User: The target is a bacterial citrate lyase acyl carrier protein: MTPKFKAQAGTFESSDIMILIEPVQPDTGRQVDISSTVILQFEADITKTIIQVLDELEIKDVHLIAKDKGALNQTIRARVETAIKRSLGIQKGTL
The starting antibody Fv is: VH: QITLKESGPTLVKPTQTLTLTCTFSGFSLDDSVLAISWIRQPPGKALEWLASIYFKGFKNYNPSLKSRLTVTKDTSKNQVVLTMTNMDPVDTATYYCARSRLRIFDYWGQGTLVTVSS VL: DIQMTQSPSSLSTSVGDRVTITCRASQDIVWGLAWYQQKPGKAPKLLIYDADTLQSGVASRFSGSGSGTDFTFTISSLQPEDVATYFCQQNISLPLTFGQGTKLEIK
Where do they meet?

Model: Mostly along the target's strands. VH covers Gln31 to Ser35 and reaches Glu22, Val24 and His63, while VL faces Phe12, Met18, Leu20, Lys6 and Lys67. Antibody residues carry a VH or VL label and are numbered sequentially along each chain; unlabelled residues are the target's. All structures and outcomes here are computed, and none is backed by experiment.

User: What does VH V33Q do?

Model: Predicted affinity rises, making this mutant the incumbent, the best design so far and the basis for comparison. In CDR-H1, valine only grazes the target. The longer glutamine rests against Asp33 and hydrogen-bonds to the Ile34 backbone, which probably explains the gain.

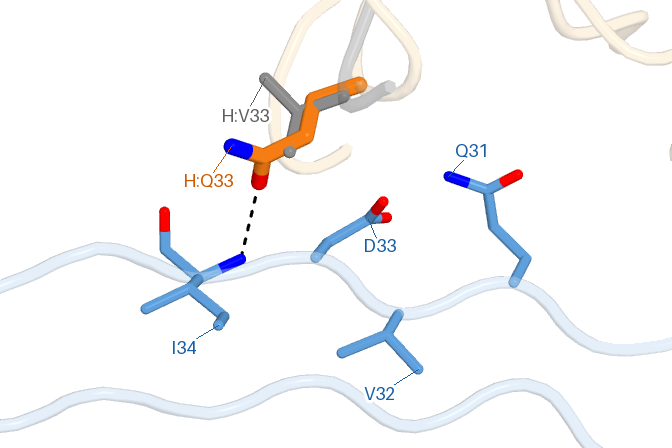
VH V33Q, with the old side chain gray, the new one orange, and target Gln31 to Ile34 blue. Dashes in these pictures mark polar contacts in a single prediction; the discussion ignores those that don't recur across predictions.

User: And VH L102K?

Model: It is predicted to be harmful and is dropped. This CDR-H3 leucine lies across Asp33, Ile34 and Ser35. Lysine keeps only Ile34 and forms a salt bridge with Glu43, while nearby contacts shift and VH Arg103 loses its bridge to Glu22. The new charge pair apparently fails to repay those losses.

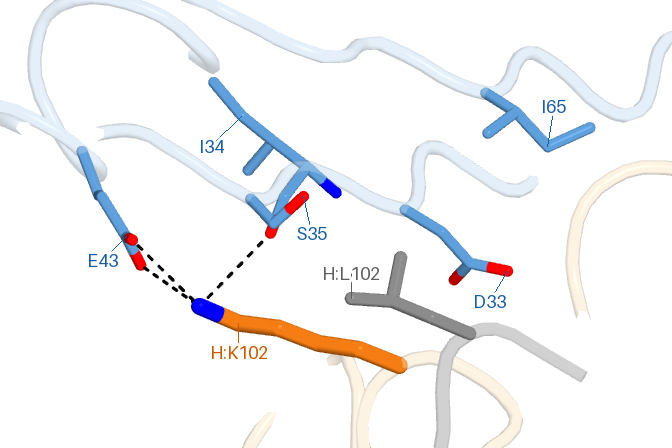
VH L102K beside target Asp33, Ile34, Ser35 and Glu43.

User: How about VH F58L with VL S93N?

Model: The pair is predicted to stabilize the complex, and both are kept. In CDR-H2, leucine retains phenylalanine's contacts with Val24, Thr28, Gln31 and His63 over a smaller footprint. In CDR-L3, asparagine gives up serine's hydrogen bond to Lys6. VL Trp31 gains Met18, and VL Leu94 loses a backbone hydrogen bond to Glu22. These contacts do not readily explain the gain, and neither mutation can be credited alone.

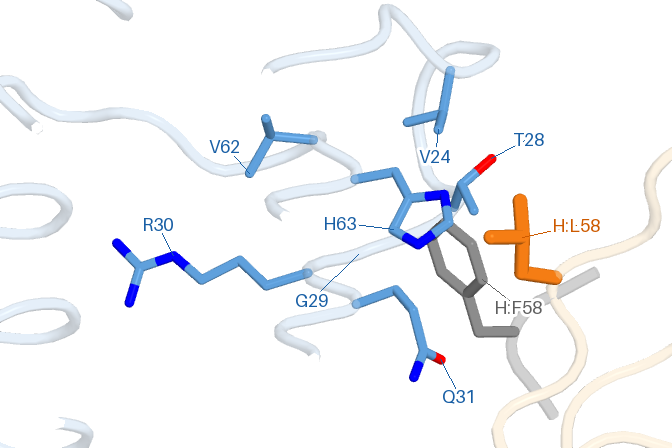
VH F58L among target Val24, Thr28, Gln31 and His63.

User: What happens with VH Q33Y?

Model: Predicted affinity falls, so glutamine stays. Tyrosine lies against Asp33 and Ile34 but lacks the hydrogen bond to the backbone. Since valine lacks it too, that bond seems to matter more than bulk.

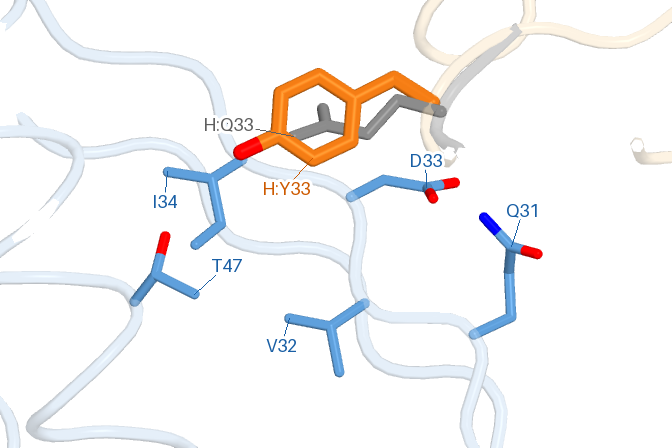
VH Q33Y near target Asp33 and Ile34.

User: What about VL W31F/G32F/N91D/I92D?

Model: This mutant is more likely to bind, by the model, and becomes the incumbent. In CDR-L1, VL Phe31 keeps tryptophan's contacts with Phe12, Met18 and Lys67, and VL Phe32 reaches Met18, Leu20 and Lys67 where glycine has no lasting contact. In CDR-L3, two marginal contacts become salt bridges, VL Asp91 to Lys67 and VL Asp92 to Lys6. Covering nonpolar surface and pairing the lysines both plausibly help, though their shares cannot be separated.

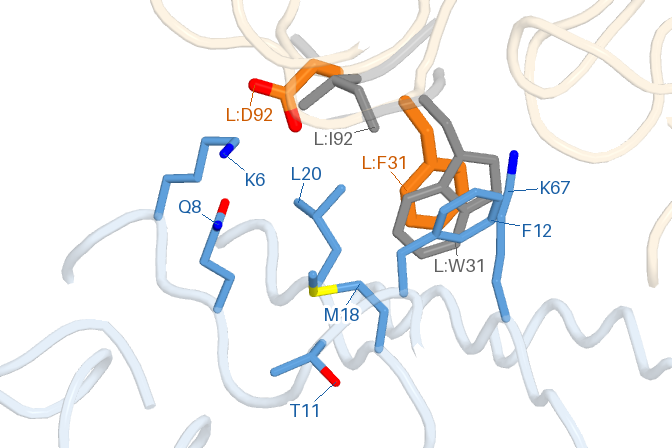
VL W31F/I92D with target Lys6, Phe12, Met18, Leu20 and Lys67.

User: And VH Y54F/R103F/I104L with VL F31Y?

Model: Predicted affinity is far lower, and the incumbent stands. Beforehand, VH Tyr54 touches Gln31 and His63, VH Arg103 pairs with Glu22, VH Ile104 has no regular partner, and VL Phe31 sits against Phe12, Met18 and Lys67. The mutant cannot be placed reliably, so its contacts are unknown. Losing the arginine's charge is one possible cause.

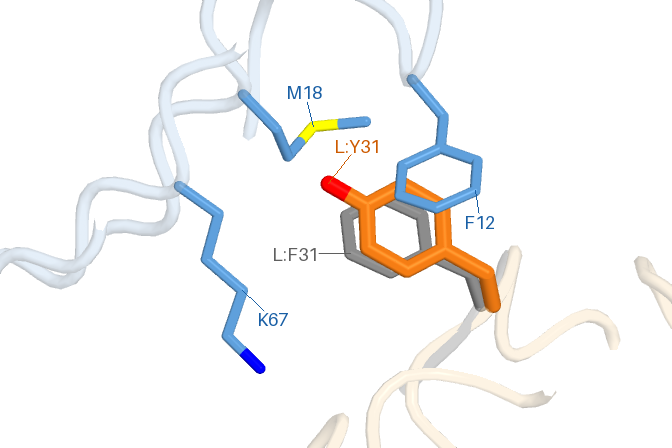
VL F31Y, laid onto the incumbent's pose, beside target Phe12, Met18 and Lys67.

User: How does VH L102H/R103N fare?

Model: It is predicted to destabilize the complex greatly and is discarded. It replaces both the leucine lying along Asp33 to Ser35 and the arginine that meets Glu22 and Ile65. No trustworthy bound arrangement emerges, but a short, neutral asparagine cannot reproduce a salt bridge.

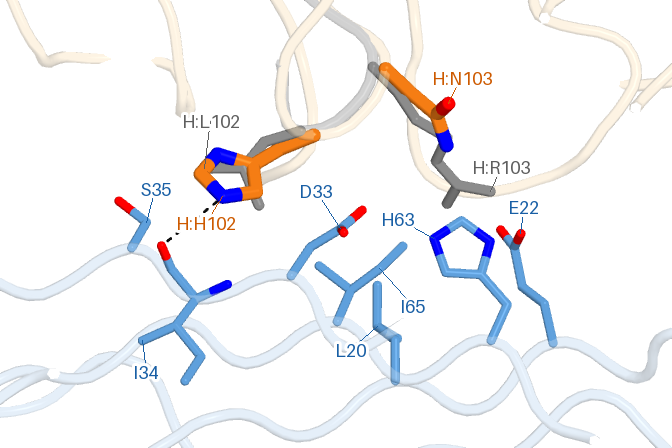
VH L102H/R103N with target Glu22, Asp33 to Ser35, and Ile65.

User: What does VL N93R do?

Model: Predicted affinity is about level, so the incumbent is unchanged. Arginine still leans on Lys6, but trades asparagine's hydrogen bond for a positive charge next to another. That costs surprisingly little, perhaps because both side chains are flexible.

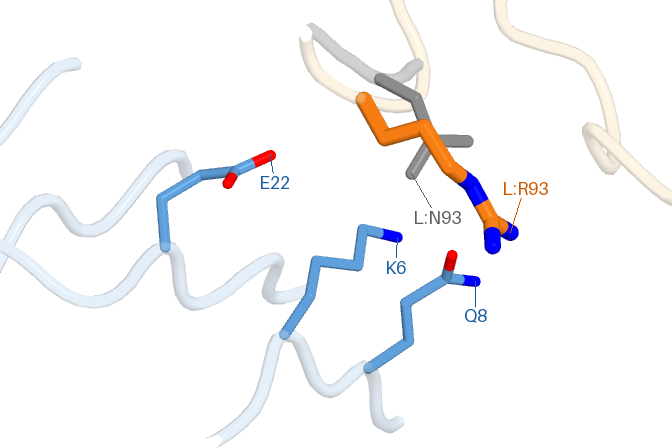
VL N93R near target Lys6, Gln8 and Glu22.

User: And VH R103S with VL F32L?

Model: Predicted affinity falls sharply, and neither is kept. Serine loses the arginine's hold on Glu22 and Ile65, while leucine keeps the ring's contacts with Leu20 and Lys67 but misses Met18. The lost salt bridge is a likely contributor, although the two effects are entangled.

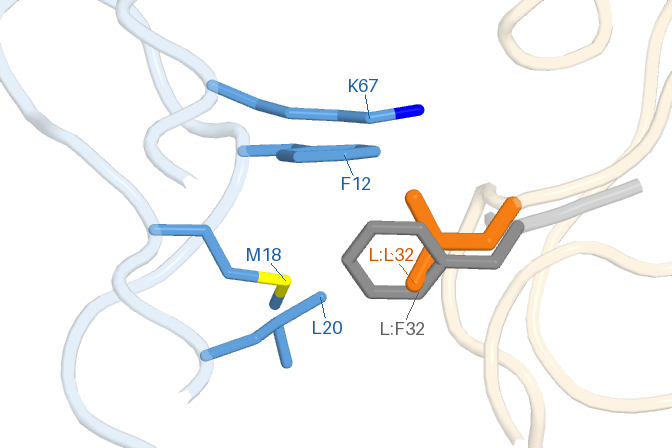
VL F32L facing target Phe12, Met18, Leu20 and Lys67.

User: What about VH Y54L/I104L with VL F32I/D91I?

Model: The set is predicted to be very harmful and is dropped. VH Leu54 keeps Gln31 but loses His63, and VH position 104 remains out of steady contact. Neither VL isoleucine engages the target, so the aromatic packing at VL position 32 and one salt bridge to Lys67 disappear. VL Phe31 also shifts from Phe12 toward Leu20 and Ile65. Together these changes suggest a looser grip on the nonpolar patch and its lysine.

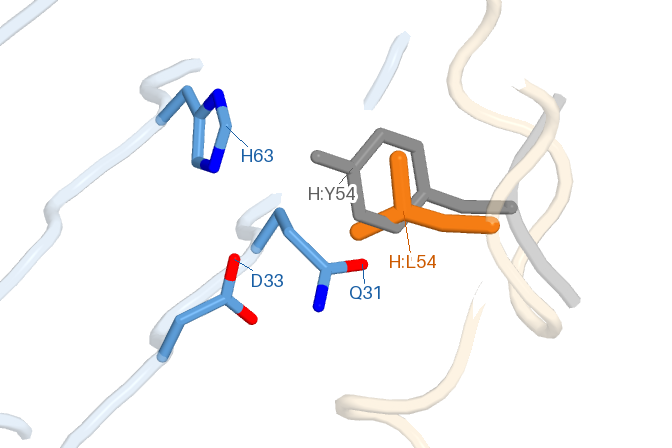
VH Y54L beside target Gln31, Asp33 and His63.

User: How about VH S32N/L102R with VL D50E/D92R?

Model: By the model, this mutant is much less likely to bind, so the incumbent remains. VH Asn32 preserves the backbone hydrogen bond to Gln31. VL Glu50, in CDR-L2, keeps the Lys67 salt bridge and adds a hydrogen bond to Ser35. VH Arg102 leaves Asp33 but bonds to Glu43 and the Ile34 backbone. VL Arg92 exchanges the Lys6 salt bridge for contacts with Gln8 and Leu20. That charge reversal, or the charge at VH position 102, may outweigh the added bonds.

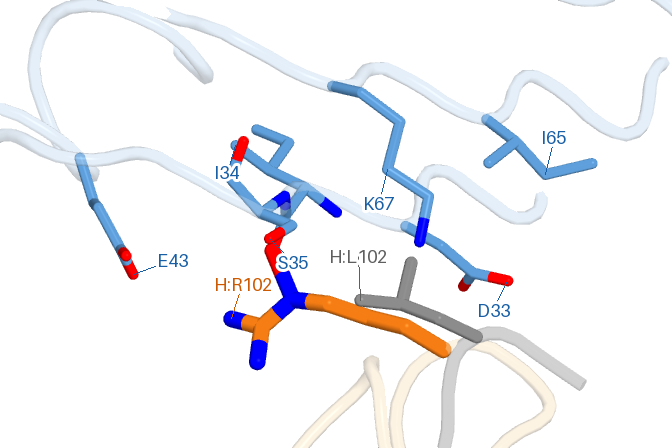
VH L102R with target Asp33, Ile34, Ser35 and Glu43.

User: What happens with VL V30W?

Model: It is predicted to be harmless but no real help, and is not adopted. The CDR-L1 valine only brushes Gln8 and Met18, whereas tryptophan settles against both and Phe12. Extra contact alone evidently does not guarantee a better prediction.

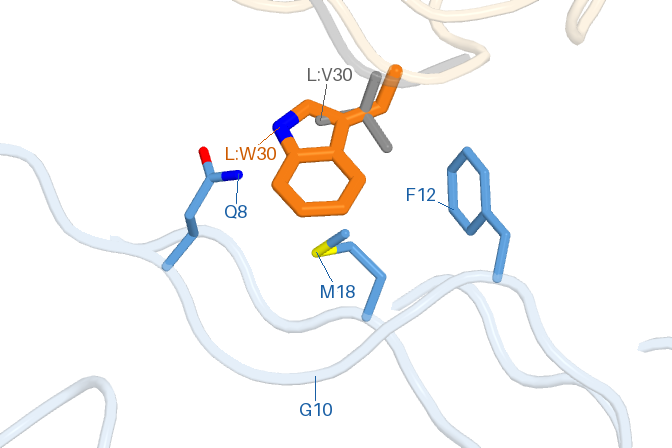
VL V30W near target Gln8, Phe12 and Met18.

User: And VH Q33T/L102A with VL F31W/N93S?

Model: Predicted affinity is lower, and the incumbent holds. Threonine and alanine hardly reach the strand around Asp33, forfeiting the Ile34 backbone bond and leucine's packing, while VH Leu58 loses Val24 and Thr28. VL Trp31 adds Thr11, and VL Ser93 still hydrogen-bonds to Lys6. New links from VH Tyr54 to Asp33 and VH Arg101 to Glu43 seem insufficient to compensate.

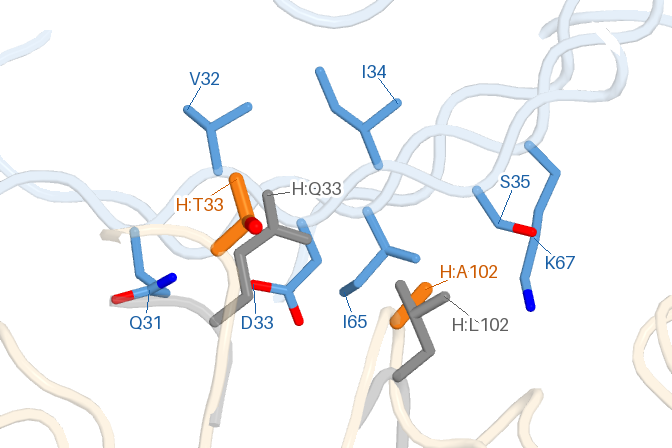
VH Q33T/L102A along target Gln31 to Ser35.

User: What does VH L58N do?

Model: It is predicted to destabilize the complex severely, so leucine stays. Leucine nestles among Val24, Thr28, Gln31 and His63, while the mutant has no dependable placement. Asparagine is similar in size but polar, suggesting that this spot needs a hydrophobic side chain.

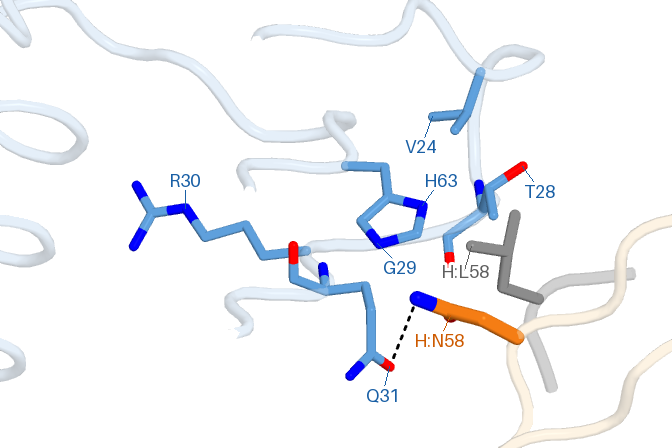
VH L58N with target Val24, Thr28, Gln31 and His63.

User: How does VH L102M fare?

Model: Predicted affinity hardly moves, and leucine is retained. Methionine covers the same Asp33, Ile34 and Ser35 and also reaches Lys67. An uncharged side chain of roughly this size appears sufficient.

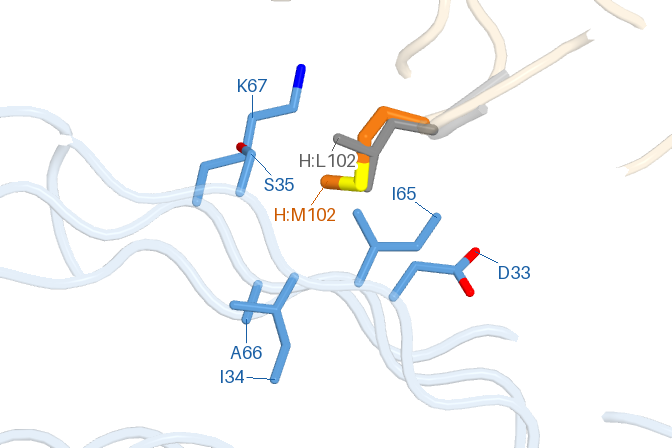
VH L102M beside target Asp33 to Ser35 and Lys67.

User: And VL N93Y?

Model: The mutation is predicted to be helpful and is kept. Tyrosine lies against Lys6 without asparagine's hydrogen bond. Elsewhere, VL Leu94 gains contact with Glu22 and VH Leu102 loses Ile34. The ring may offer a better surface for the lysine's hydrocarbon stem than asparagine or arginine does.

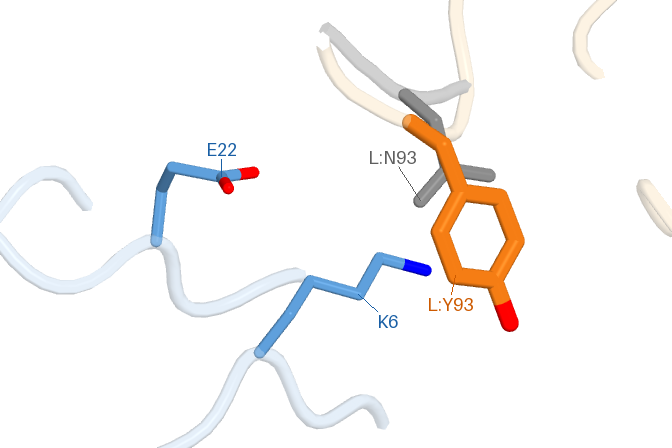
VL N93Y near target Lys6 and Glu22.

User: Which design is best overall?

Model: The one carrying VH V33Q/F58L and VL W31F/G32F/N91D/I92D/S93Y. Its predicted affinity is far higher than the starting design's, and its interface is modelled with confidence.
Its sequence is: VH: QITLKESGPTLVKPTQTLTLTCTFSGFSLDDSQLAISWIRQPPGKALEWLASIYFKGLKNYNPSLKSRLTVTKDTSKNQVVLTMTNMDPVDTATYYCARSRLRIFDYWGQGTLVTVSS VL: DIQMTQSPSSLSTSVGDRVTITCRASQDIVFFLAWYQQKPGKAPKLLIYDADTLQSGVASRFSGSGSGTDFTFTISSLQPEDVATYFCQQDDYLPLTFGQGTKLEIK

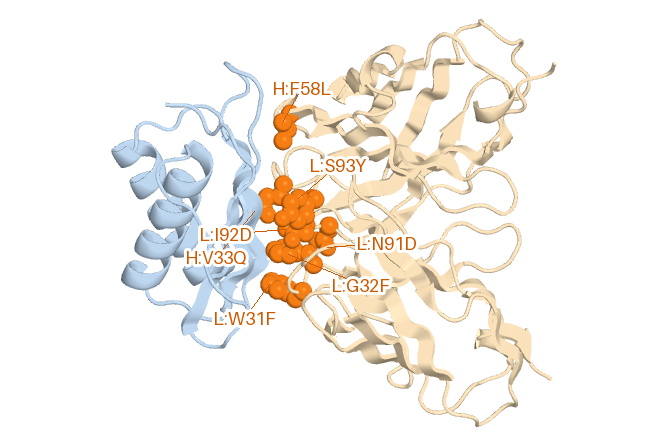
The whole final complex, target pale blue and binder pale orange, with side chains that differ from the start as orange spheres.

User: What does this target want from a binder?

Model: On VH, the predictions favor glutamine at 33 to bond with the Ile34 backbone, a hydrophobic residue such as leucine at 58, and leucine or methionine at 102. VH Arg103, paired with Glu22, also looks important: every mutant lacking it fares far worse, though each carries other mutations.

On VL, they favor aromatic rings at 31 and 32 over Phe12, Met18 and Leu20, acidic residues at 50 and 91 for Lys67, and aspartate at 92 with tyrosine at 93 for Lys6. Apart from the tyrosine, that evidence comes from combined mutations.

The predictions argue against a small polar residue at VH 58, tyrosine at VH 33 and positive charge at VH 102, and, less certainly, against giving up the salt bridges to Glu22, Lys6 or Lys67.